# A minibinder for an HTH asnC-type domain-containing protein

An aspartate projects from a helix on the target, offering its charged side chain to nearby hydrogen-bond donors. Beside that helix runs a strand with backbone groups available for pairing. Together they form the site for an 84-residue minibinder against this HTH asnC-type domain-containing protein from Hyphomicrobiales.

Target sequence, possibly one domain of the protein: MARPADARKDQDLLNILIANARTSVADIAKALGVSRATAQGRMARLEKQGTIAGYTAILGKEDHVTAISAIILIELEVRQQGNVIAALRKRAEVVNCYTLSGPFDLLVKINCATSVHLDEVIDWIAEMDGVRRTTSSVLLARKFER

Starting binder: GVRYDIRFTLADPAAARRLLAFLQALQEEERRRGDDDPAFGAPPEVIDDRTIVVRDVRRLPRGLSAEAFALGVVGATIERRRAR

In silico complex, binder last:
Amino acid sequence: MARPADARKDQDLLNILIANARTSVADIAKALGVSRATAQGRMARLEKQGTIAGYTAILGKEDHVTAISAIILIELEVRQQGNVIAALRKRAEVVNCYTLSGPFDLLVKINCATSVHLDEVIDWIAEMDGVRRTTSSVLLARKFER
Amino acid sequence: GVRYDIRFTLADPAAARRLLAFLQALQEEERRRGDDDPAFGAPPEVIDDRTIVVRDVRRLPRGLSAEAFALGVVGATIERRRAR
Repeated sequence: MARPADARKDQDLLNILIANARTSVADIAKALGVSRATAQGRMARLEKQGTIAGYTAILGKEDHVTAISAIILIELEVRQQGNVIAALRKRAEVVNCYTLSGPFDLLVKINCATSVHLDEVIDWIAEMDGVRRTTSSVLLARKFER
Repeated sequence: GVRYDIRFTLADPAAARRLLAFLQALQEEERRRGDDDPAFGAPPEVIDDRTIVVRDVRRLPRGLSAEAFALGVVGATIERRRAR
């Protein structure tokens, strides 16, 4: 198990990479007050342990197709959660799926390139066996993102 | 069979009036064609100046939600009901 001081250095390293995953090993080492070898070893351990699951690129807006997004709240019939989640998982348009407390059982976020495709996905969800009710809201303007 | 109730929420009253007109025209065209599998069982209901309900829908009409979204729908509730 990591000691408290090691856990703090691990968290500092993670925070550096969260802010900029392209931060060099040399810069990480300098920020942590350790050798390059020590910084590299910490990174490798965090990757091996799965604490760092991976890295990804964030594409610029100029390189993206404009997407239409919606959130959908789903009320399920009894004992249908597994089947519905399995079907939702197969659709690439479904980018998030959460179980909920309250009157709805699931929240999904979907991304589609067109309103016609959005309509098709919403209808497919509403018609799915085990789905009792859906409520959809189109995401209009993103006011901020953290 | 399966029946649906659909509640549309529009961005503004002008969008709601346009959606209402569209739904009425769509139902009239189904009647004129003598459709053997019409989507609608009941006329649209205006709930308030931005809300329209269509009840007793027998199948979700292809393209209706897309046209409604183009006309200013910001949300929809689709409730599936079993027929007796």

All the structures and effects described here are predictions from models, and none has been checked by experiment.

Residues numbered above 100 belong to the target, and lower numbers to the binder unless stated otherwise. The aspartate is Asp119, which hydrogen-bonds to Ser65 in the binder's second helix. Nearby, Phe69 rests against Leu118, Ile122 and Val138, while Leu60 lies on Asp123 and Glu127. The binder's fourth strand pairs with the target's strand from Arg132 to Val138.

Each trial mutates the baseline, meaning the best design so far, and is compared with it.

## Trial 1: R62N+E79W

R62N+E79W is predicted to bind much more weakly than the starting design. Arg62, in a loop, forms a salt bridge with Glu120, and Glu79 lies against Arg133 on the fourth strand. The mutations remove both complementary charges and add a bulky ring. The variant has no reliable placement on the target, so neither change can be singled out.

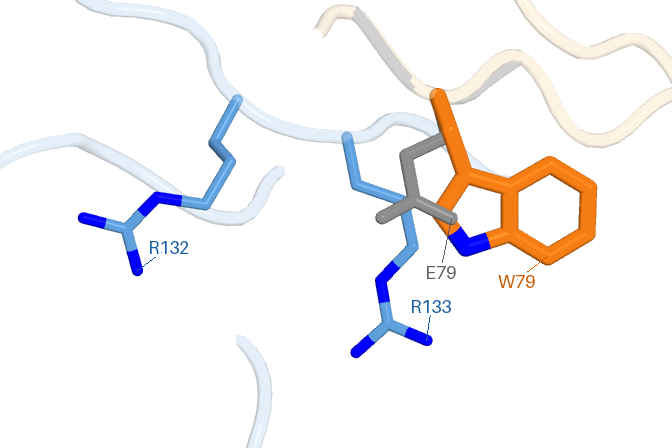
E79W beside Arg132 and Arg133, with the old side chain gray, the new one orange and target residues blue. Dashes in these pictures mark polar contacts in a single prediction; a bond that most other predictions lack is treated as absent in the text.

## Trial 2: L64E+R80S

L64E+R80S scores far below the baseline. Leu64, in the second helix, only grazes Asp119, and glutamate there could repel it. Arg80 pairs its backbone with Arg132, hydrogen-bonds to the Met128 backbone and forms a salt bridge with Asp129. Serine lacks both its reach and its charge. Either loss of complementarity could explain why the binder's position becomes uncertain.

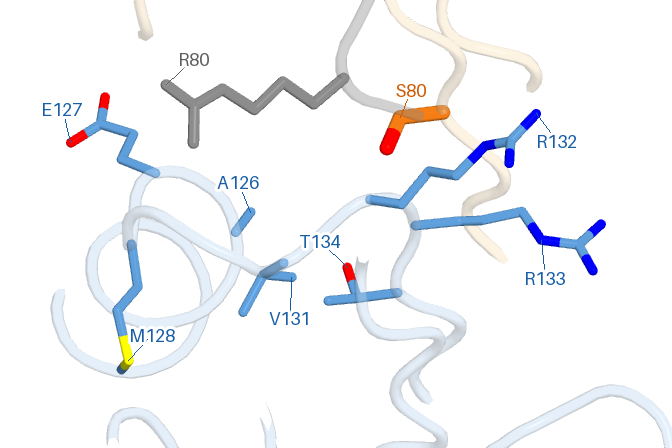
R80S laid onto the baseline pose, near Glu127, Met128 and Arg132.

## Trial 3: A11R

A11R outperforms the baseline in silico. Neither alanine nor arginine at this loop position makes a lasting contact with the target. Elsewhere, Ala66 gains packing against Ser115, but the contacts do not explain how this mutation helps. Arg11 is carried forward in the new baseline.

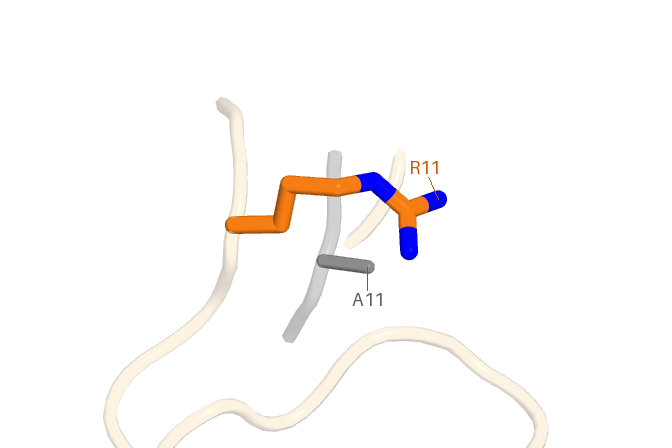
A11R, with no target residue close enough to be drawn.

## Trial 4: I78T+R80G

I78T+R80G is predicted to bind far more weakly, and its pose is unresolved. Ile78 packs against Ala126 while its backbone pairs with Thr134. Threonine offers less nonpolar surface, and glycine removes the entire Arg80 side chain while making the strand more flexible. Both changes plausibly loosen this stretch of the interface.

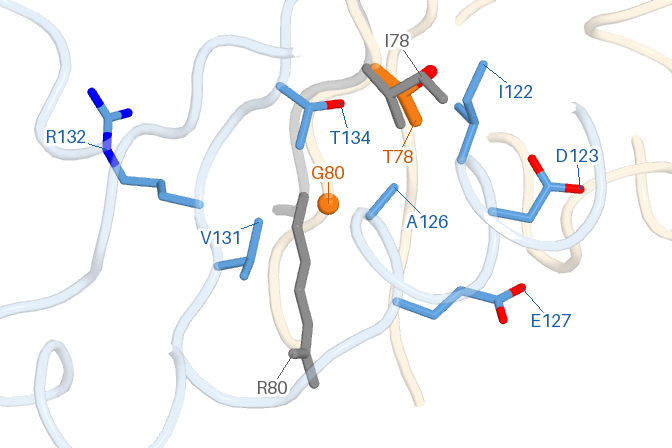
I78T+R80G laid onto the baseline pose, near Ala126, Arg132 and Thr134.

## Trial 5: G63Y+L64I

G63Y+L64I underperforms by a wide margin in silico. In the baseline, the loop residue Gly63 makes a backbone hydrogen bond to Asp119, but neither Tyr63 nor Ile64 keeps a steady hold on the target. Phe69 gains packing on Asp119, while the Ser65 backbone bond to Asp119, the Ala66 contact with Ser115 and the Arg80 bond to Met128 disappear. The mutations may reshape the turn leading into the helix.

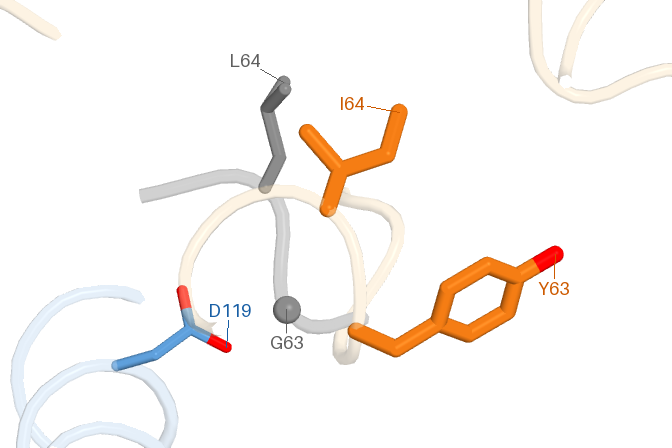
G63Y+L64I near Asp119.

## Trial 6: L60R

L60R scores far below the baseline. Arginine might seem a natural partner for Asp123 and Glu127, on which Leu60 rests, yet the model finds no convincing arrangement for the complex. This single mutation suggests that leucine's compact, nonpolar shape matters more here than an opposite charge.

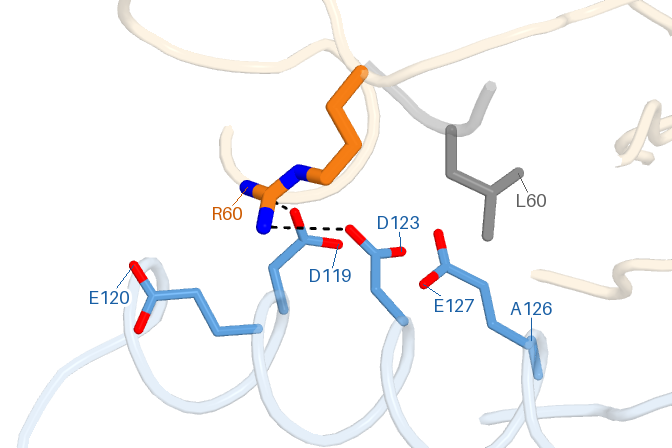
L60R near Asp123 and Glu127.

## Trial 7: I78K

I78K is predicted to bind more weakly than the baseline. Lysine retains the packing on Ala126 and the backbone pairing with Thr134, and adds a salt bridge to Asp123. The contacts alone do not explain the decline. Perhaps the bridge fails to repay the cost of shedding water from its charges, or of losing isoleucine's preference for a strand.

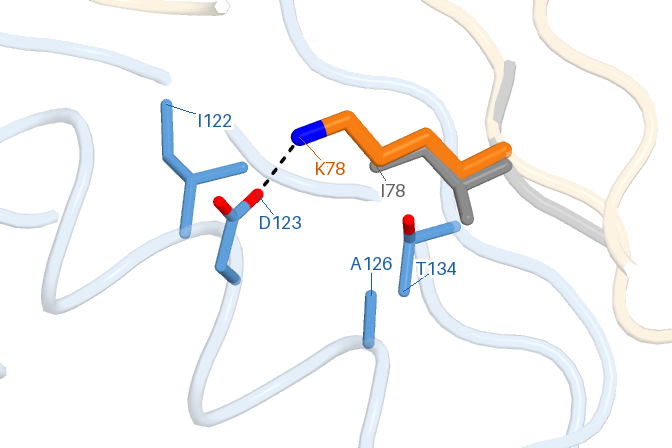
I78K near Asp123, Ala126 and Thr134.

## Trial 8: L64N+G75A

L64N+G75A underperforms in silico. Asn64 loses leucine's light touch on Asp119, while Ala75, on the fourth strand, brushes Ser137 as well as Ser136. As in trial 5, Phe69 gains packing on Asp119, while the Ser65 backbone bond, the Ala66 contact with Ser115 and the Arg80 bond to Met128 are lost. Both trials replace Leu64, hinting that it helps position the helix, though neither isolates it.

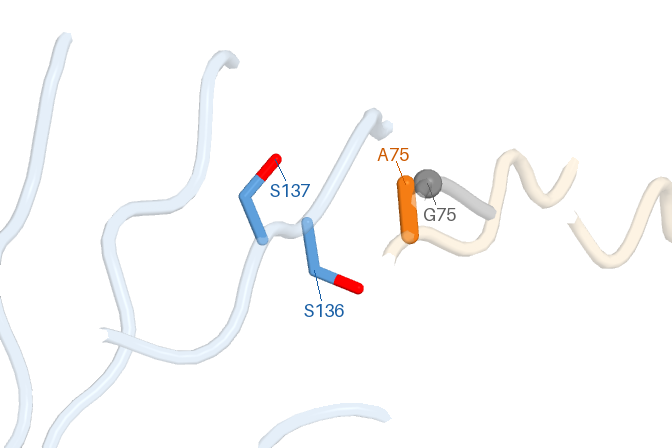
G75A beside Ser136 and Ser137.

## Trial 9: Y4W+L60E

With Y4W+L60E, predicted binding is much weaker and no dependable pose emerges. Tyr4, on the first strand, packs against Glu127, and tryptophan needs more room. Glu60 would bring a negative charge toward Asp123 and Glu127. Repulsion is plausible, although trial 6 shows that replacing Leu60 can be costly without it.

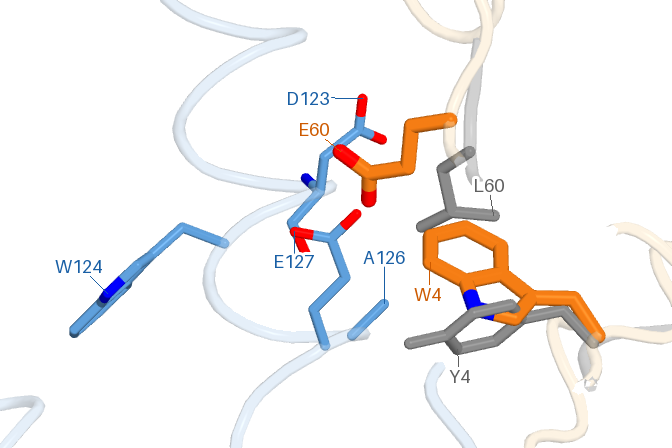
Y4W+L60E laid onto the baseline pose, near Asp123, Trp124 and Glu127.

## Trial 10: Y4L+E79N

Y4L+E79N scores well below the baseline, a large drop that leaves the docking uncertain. Leucine removes the aromatic ring that meets Glu127, while asparagine shortens and neutralizes the side chain beside Arg133. Either could weaken the packing at these positions.

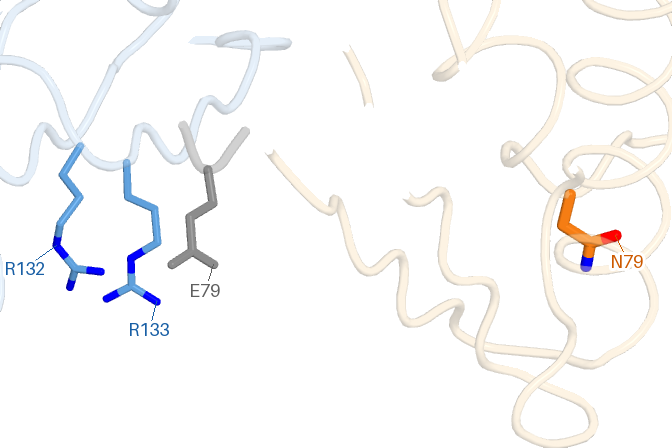
E79N laid onto the baseline pose, beside Arg132 and Arg133.

## Trial 11: E79S+R80L

E79S+R80L is expected to bind far more weakly. These strand neighbors normally present a negative charge to Arg133 and a positive one to Asp129. Serine and leucine could in principle preserve backbone pairing, but neither supplies a charge. The lack of a credible pose suggests that this end of the strand needs its side chains too.

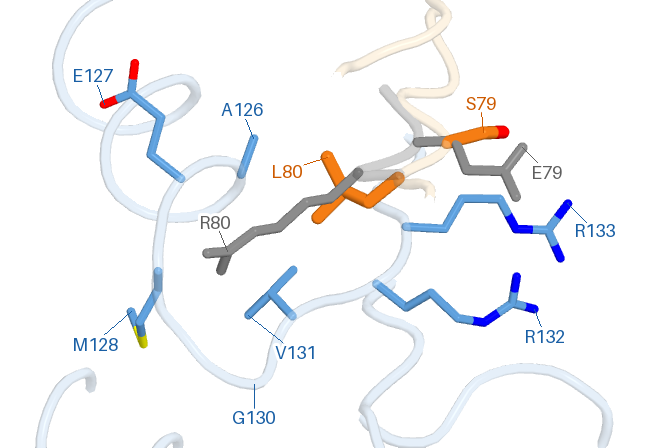
E79S+R80L laid onto the baseline pose, near Met128, Arg132 and Arg133.

## Trial 12: Y4H+E79D

Y4H+E79D falls far below the baseline in silico. Asp79 forms a salt bridge with Arg133, where glutamate made a packing contact. However, His4 only skims Ala126 and Glu127 in place of tyrosine's packing, and Ala66 loses its contact with Ser115. Keeping a negative charge at position 79 is not enough in this pair, perhaps because the smaller side chains pack less well.

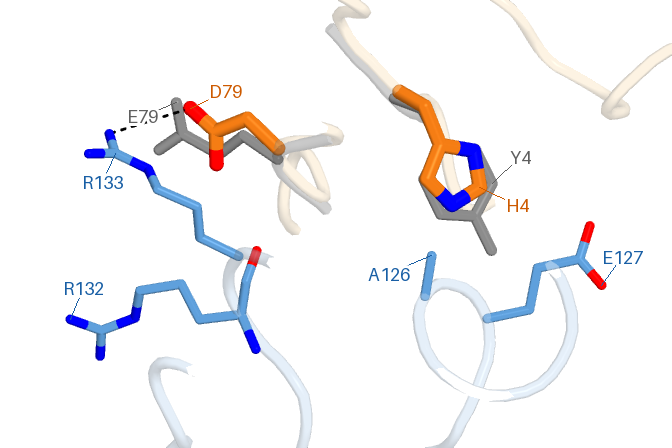
Y4H+E79D near Ala126, Glu127 and Arg133.

## Trial 13: G63A+I78S

For G63A+I78S, the prediction is much weaker binding, with no settled pose. Alanine restricts the backbone angles available to the loop that bonds to Asp119. Serine removes most of the side chain that covers Ala126. Either the loop's shape or the lost packing could be responsible.

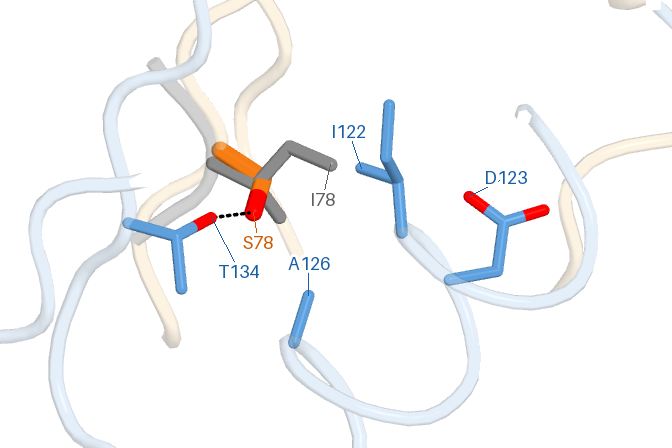
I78S near Ile122, Ala126 and Thr134.

## Trial 14: Y4H+A66I

Y4H+A66I underperforms severely in silico. Ala66, in the second helix, sits against Ser115 and Asp119 and makes a backbone hydrogen bond to the latter. Isoleucine may crowd that close approach. The model cannot place the variant with confidence, but Y4H also appears in the large decline of trial 12, so A66I need not be the cause.

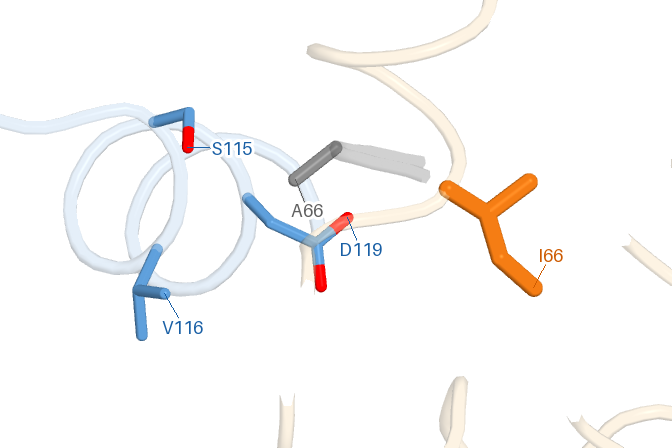
A66I near Ser115, Val116 and Asp119.

## Trial 15: L64Y+V74S

L64Y+V74S scores far below the baseline and yields no trustworthy complex. Leu64 and the strand residue Val74 make only glancing contact with Asp119 and Ser137, respectively, which hardly explains so large an effect. A bulky ring in the helix or a small polar residue in the strand might disturb the binder's own packing.

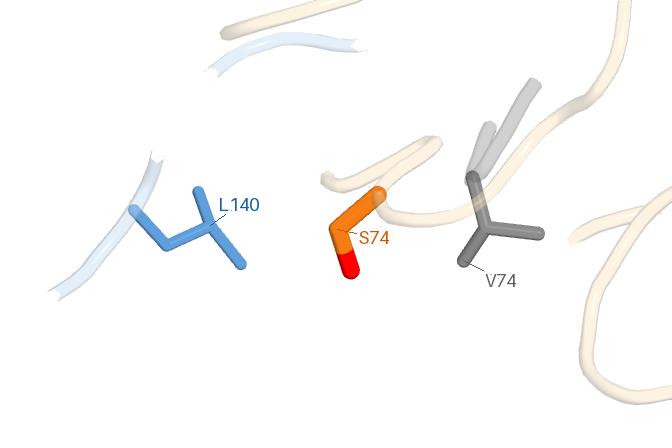
V74S laid onto the baseline pose, near Leu140.

## Trial 16: L60W

L60W is predicted to bind much more weakly. Tryptophan packs on Asp123 and hydrogen-bonds to it, but gives up leucine's contact with Glu127. The Gly63 bond to Asp119 and the Ala66 contact with Ser115 also vanish. With arginine and tryptophan each costly on their own, position 60 appears to need leucine's particular fit.

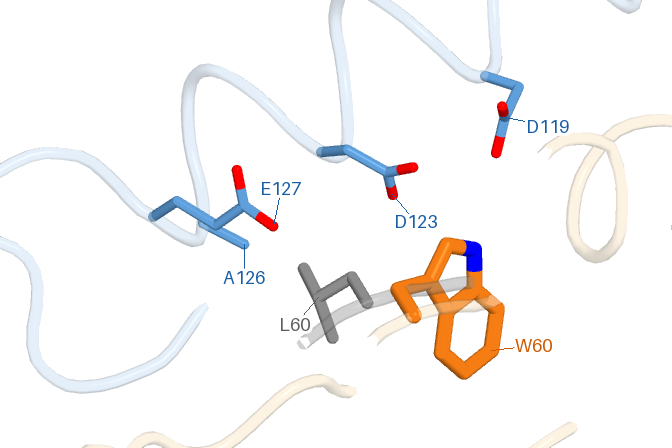
L60W near Asp119, Asp123 and Glu127.

## Trial 17: A42E+S65N

A42E+S65N scores above the baseline. Position 42 lies in a loop and has no sustained target contact before or after. Asn65 keeps serine's interactions with Asp119, while its longer side chain adds a hydrogen bond to Asp123 and packing on Ile122. Phe69 also gains packing on Ser137, and Val74 a backbone hydrogen bond to it.

An amide reaching both aspartates is an appealing explanation, although the two mutations are not tried separately. Both enter the baseline.

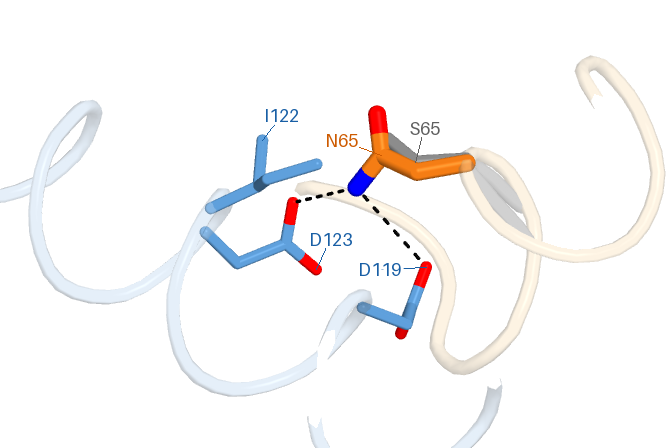
S65N near Asp119, Ile122 and Asp123.

## Trial 18: R11K+R80D

R11K+R80D underperforms heavily in silico, leaving the binding geometry undetermined. Lysine conserves the charge at position 11, where arginine makes no steady target contact. Asp80 reverses the charge facing Asp129, replacing a salt bridge with possible repulsion. That makes it the likelier cause, though the pair cannot prove it.

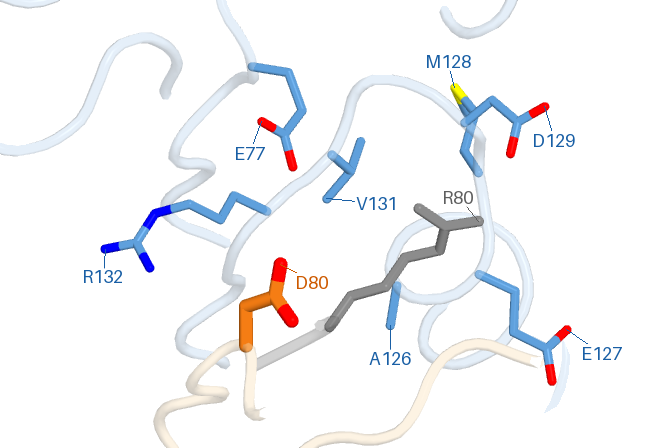
R80D laid onto the baseline pose, near Asp129, Arg132 and the target's Glu77.

## Trial 19: A76I+I78K

A76I+I78K is predicted to bind more tightly than the baseline. Ile76 preserves alanine's backbone pairing with Ser136. Lys78 keeps the pairing with Thr134 and trades packing on Ala126 for a salt bridge to Asp123. Elsewhere, Asn65 gains a hydrogen bond to the Asp119 backbone, Ala66 packs on Asp119, and Arg80 bonds to the Glu127 backbone.

I78K alone scores below its baseline in trial 7, so context seems to matter. Ile76 may restore strand preference, or Asn65 may change the surroundings of Asp123. Alternatively, A76I may help enough to outweigh a cost from lysine. Both mutations are kept.

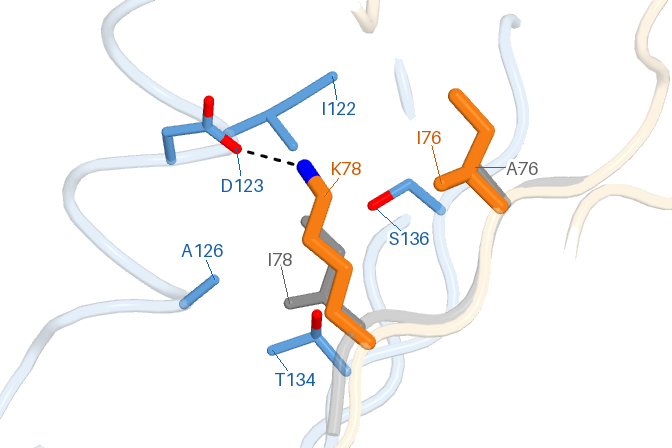
A76I+I78K near Asp123, Thr134 and Ser136.

## The final design

The best design overall carries A11R+A42E+S65N+A76I+I78K. It scores far above the starting design, and its interface is predicted with confidence.

Final binder: GVRYDIRFTLRDPAAARRLLAFLQALQEEERRRGDDDPAFGEPPEVIDDRTIVVRDVRRLPRGLNAEAFALGVVGITKERRRAR

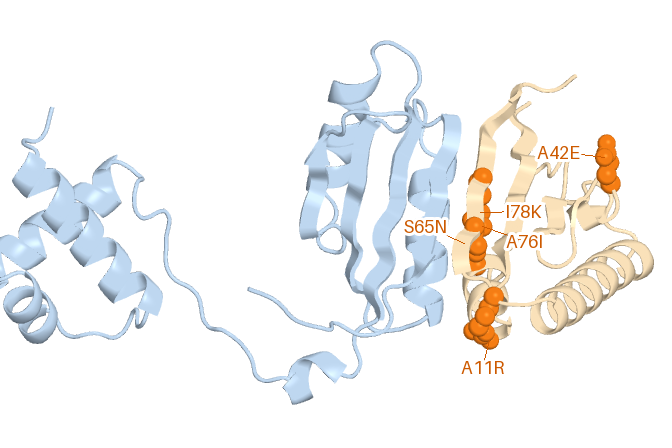
The final complex, with the target pale blue, the binder pale orange and side chains that differ from the start shown as orange spheres.

## What this target wants from a binder

The predictions favor hydrogen-bond donors gathered around Asp119. The backbone of binder residues 63 to 66 engages it, with flexible Gly63 leading into Leu64, an amide at position 65 reaching Asp123 as well, and small Ala66 fitting against Ser115. Further along the helix, aromatic Phe69 covers Ser136 through Val138.

They also favor a strand paired with the target's, using the backbones of Ile76, Lys78 and Arg80 to meet Ser136, Thr134 and Arg132. Thr77 hydrogen-bonds to Thr135, Glu79 lies against Arg133, and Arg80 supplies length and positive charge for Asp129. Lysine at position 78 is supported only in the final combination, which includes Ile76 and Asn65.

The clearest change to avoid is replacing Leu60 with arginine or tryptophan. The predictions also discourage small polar residues at position 78, added bulk at 63 or 66, and substitutions for Tyr4, Leu64, Glu79 or Arg80, although that evidence comes from paired mutations. Across these trials, a new salt bridge or hydrogen bond is no guarantee of tighter predicted binding, and its value seems to depend on the fit around it.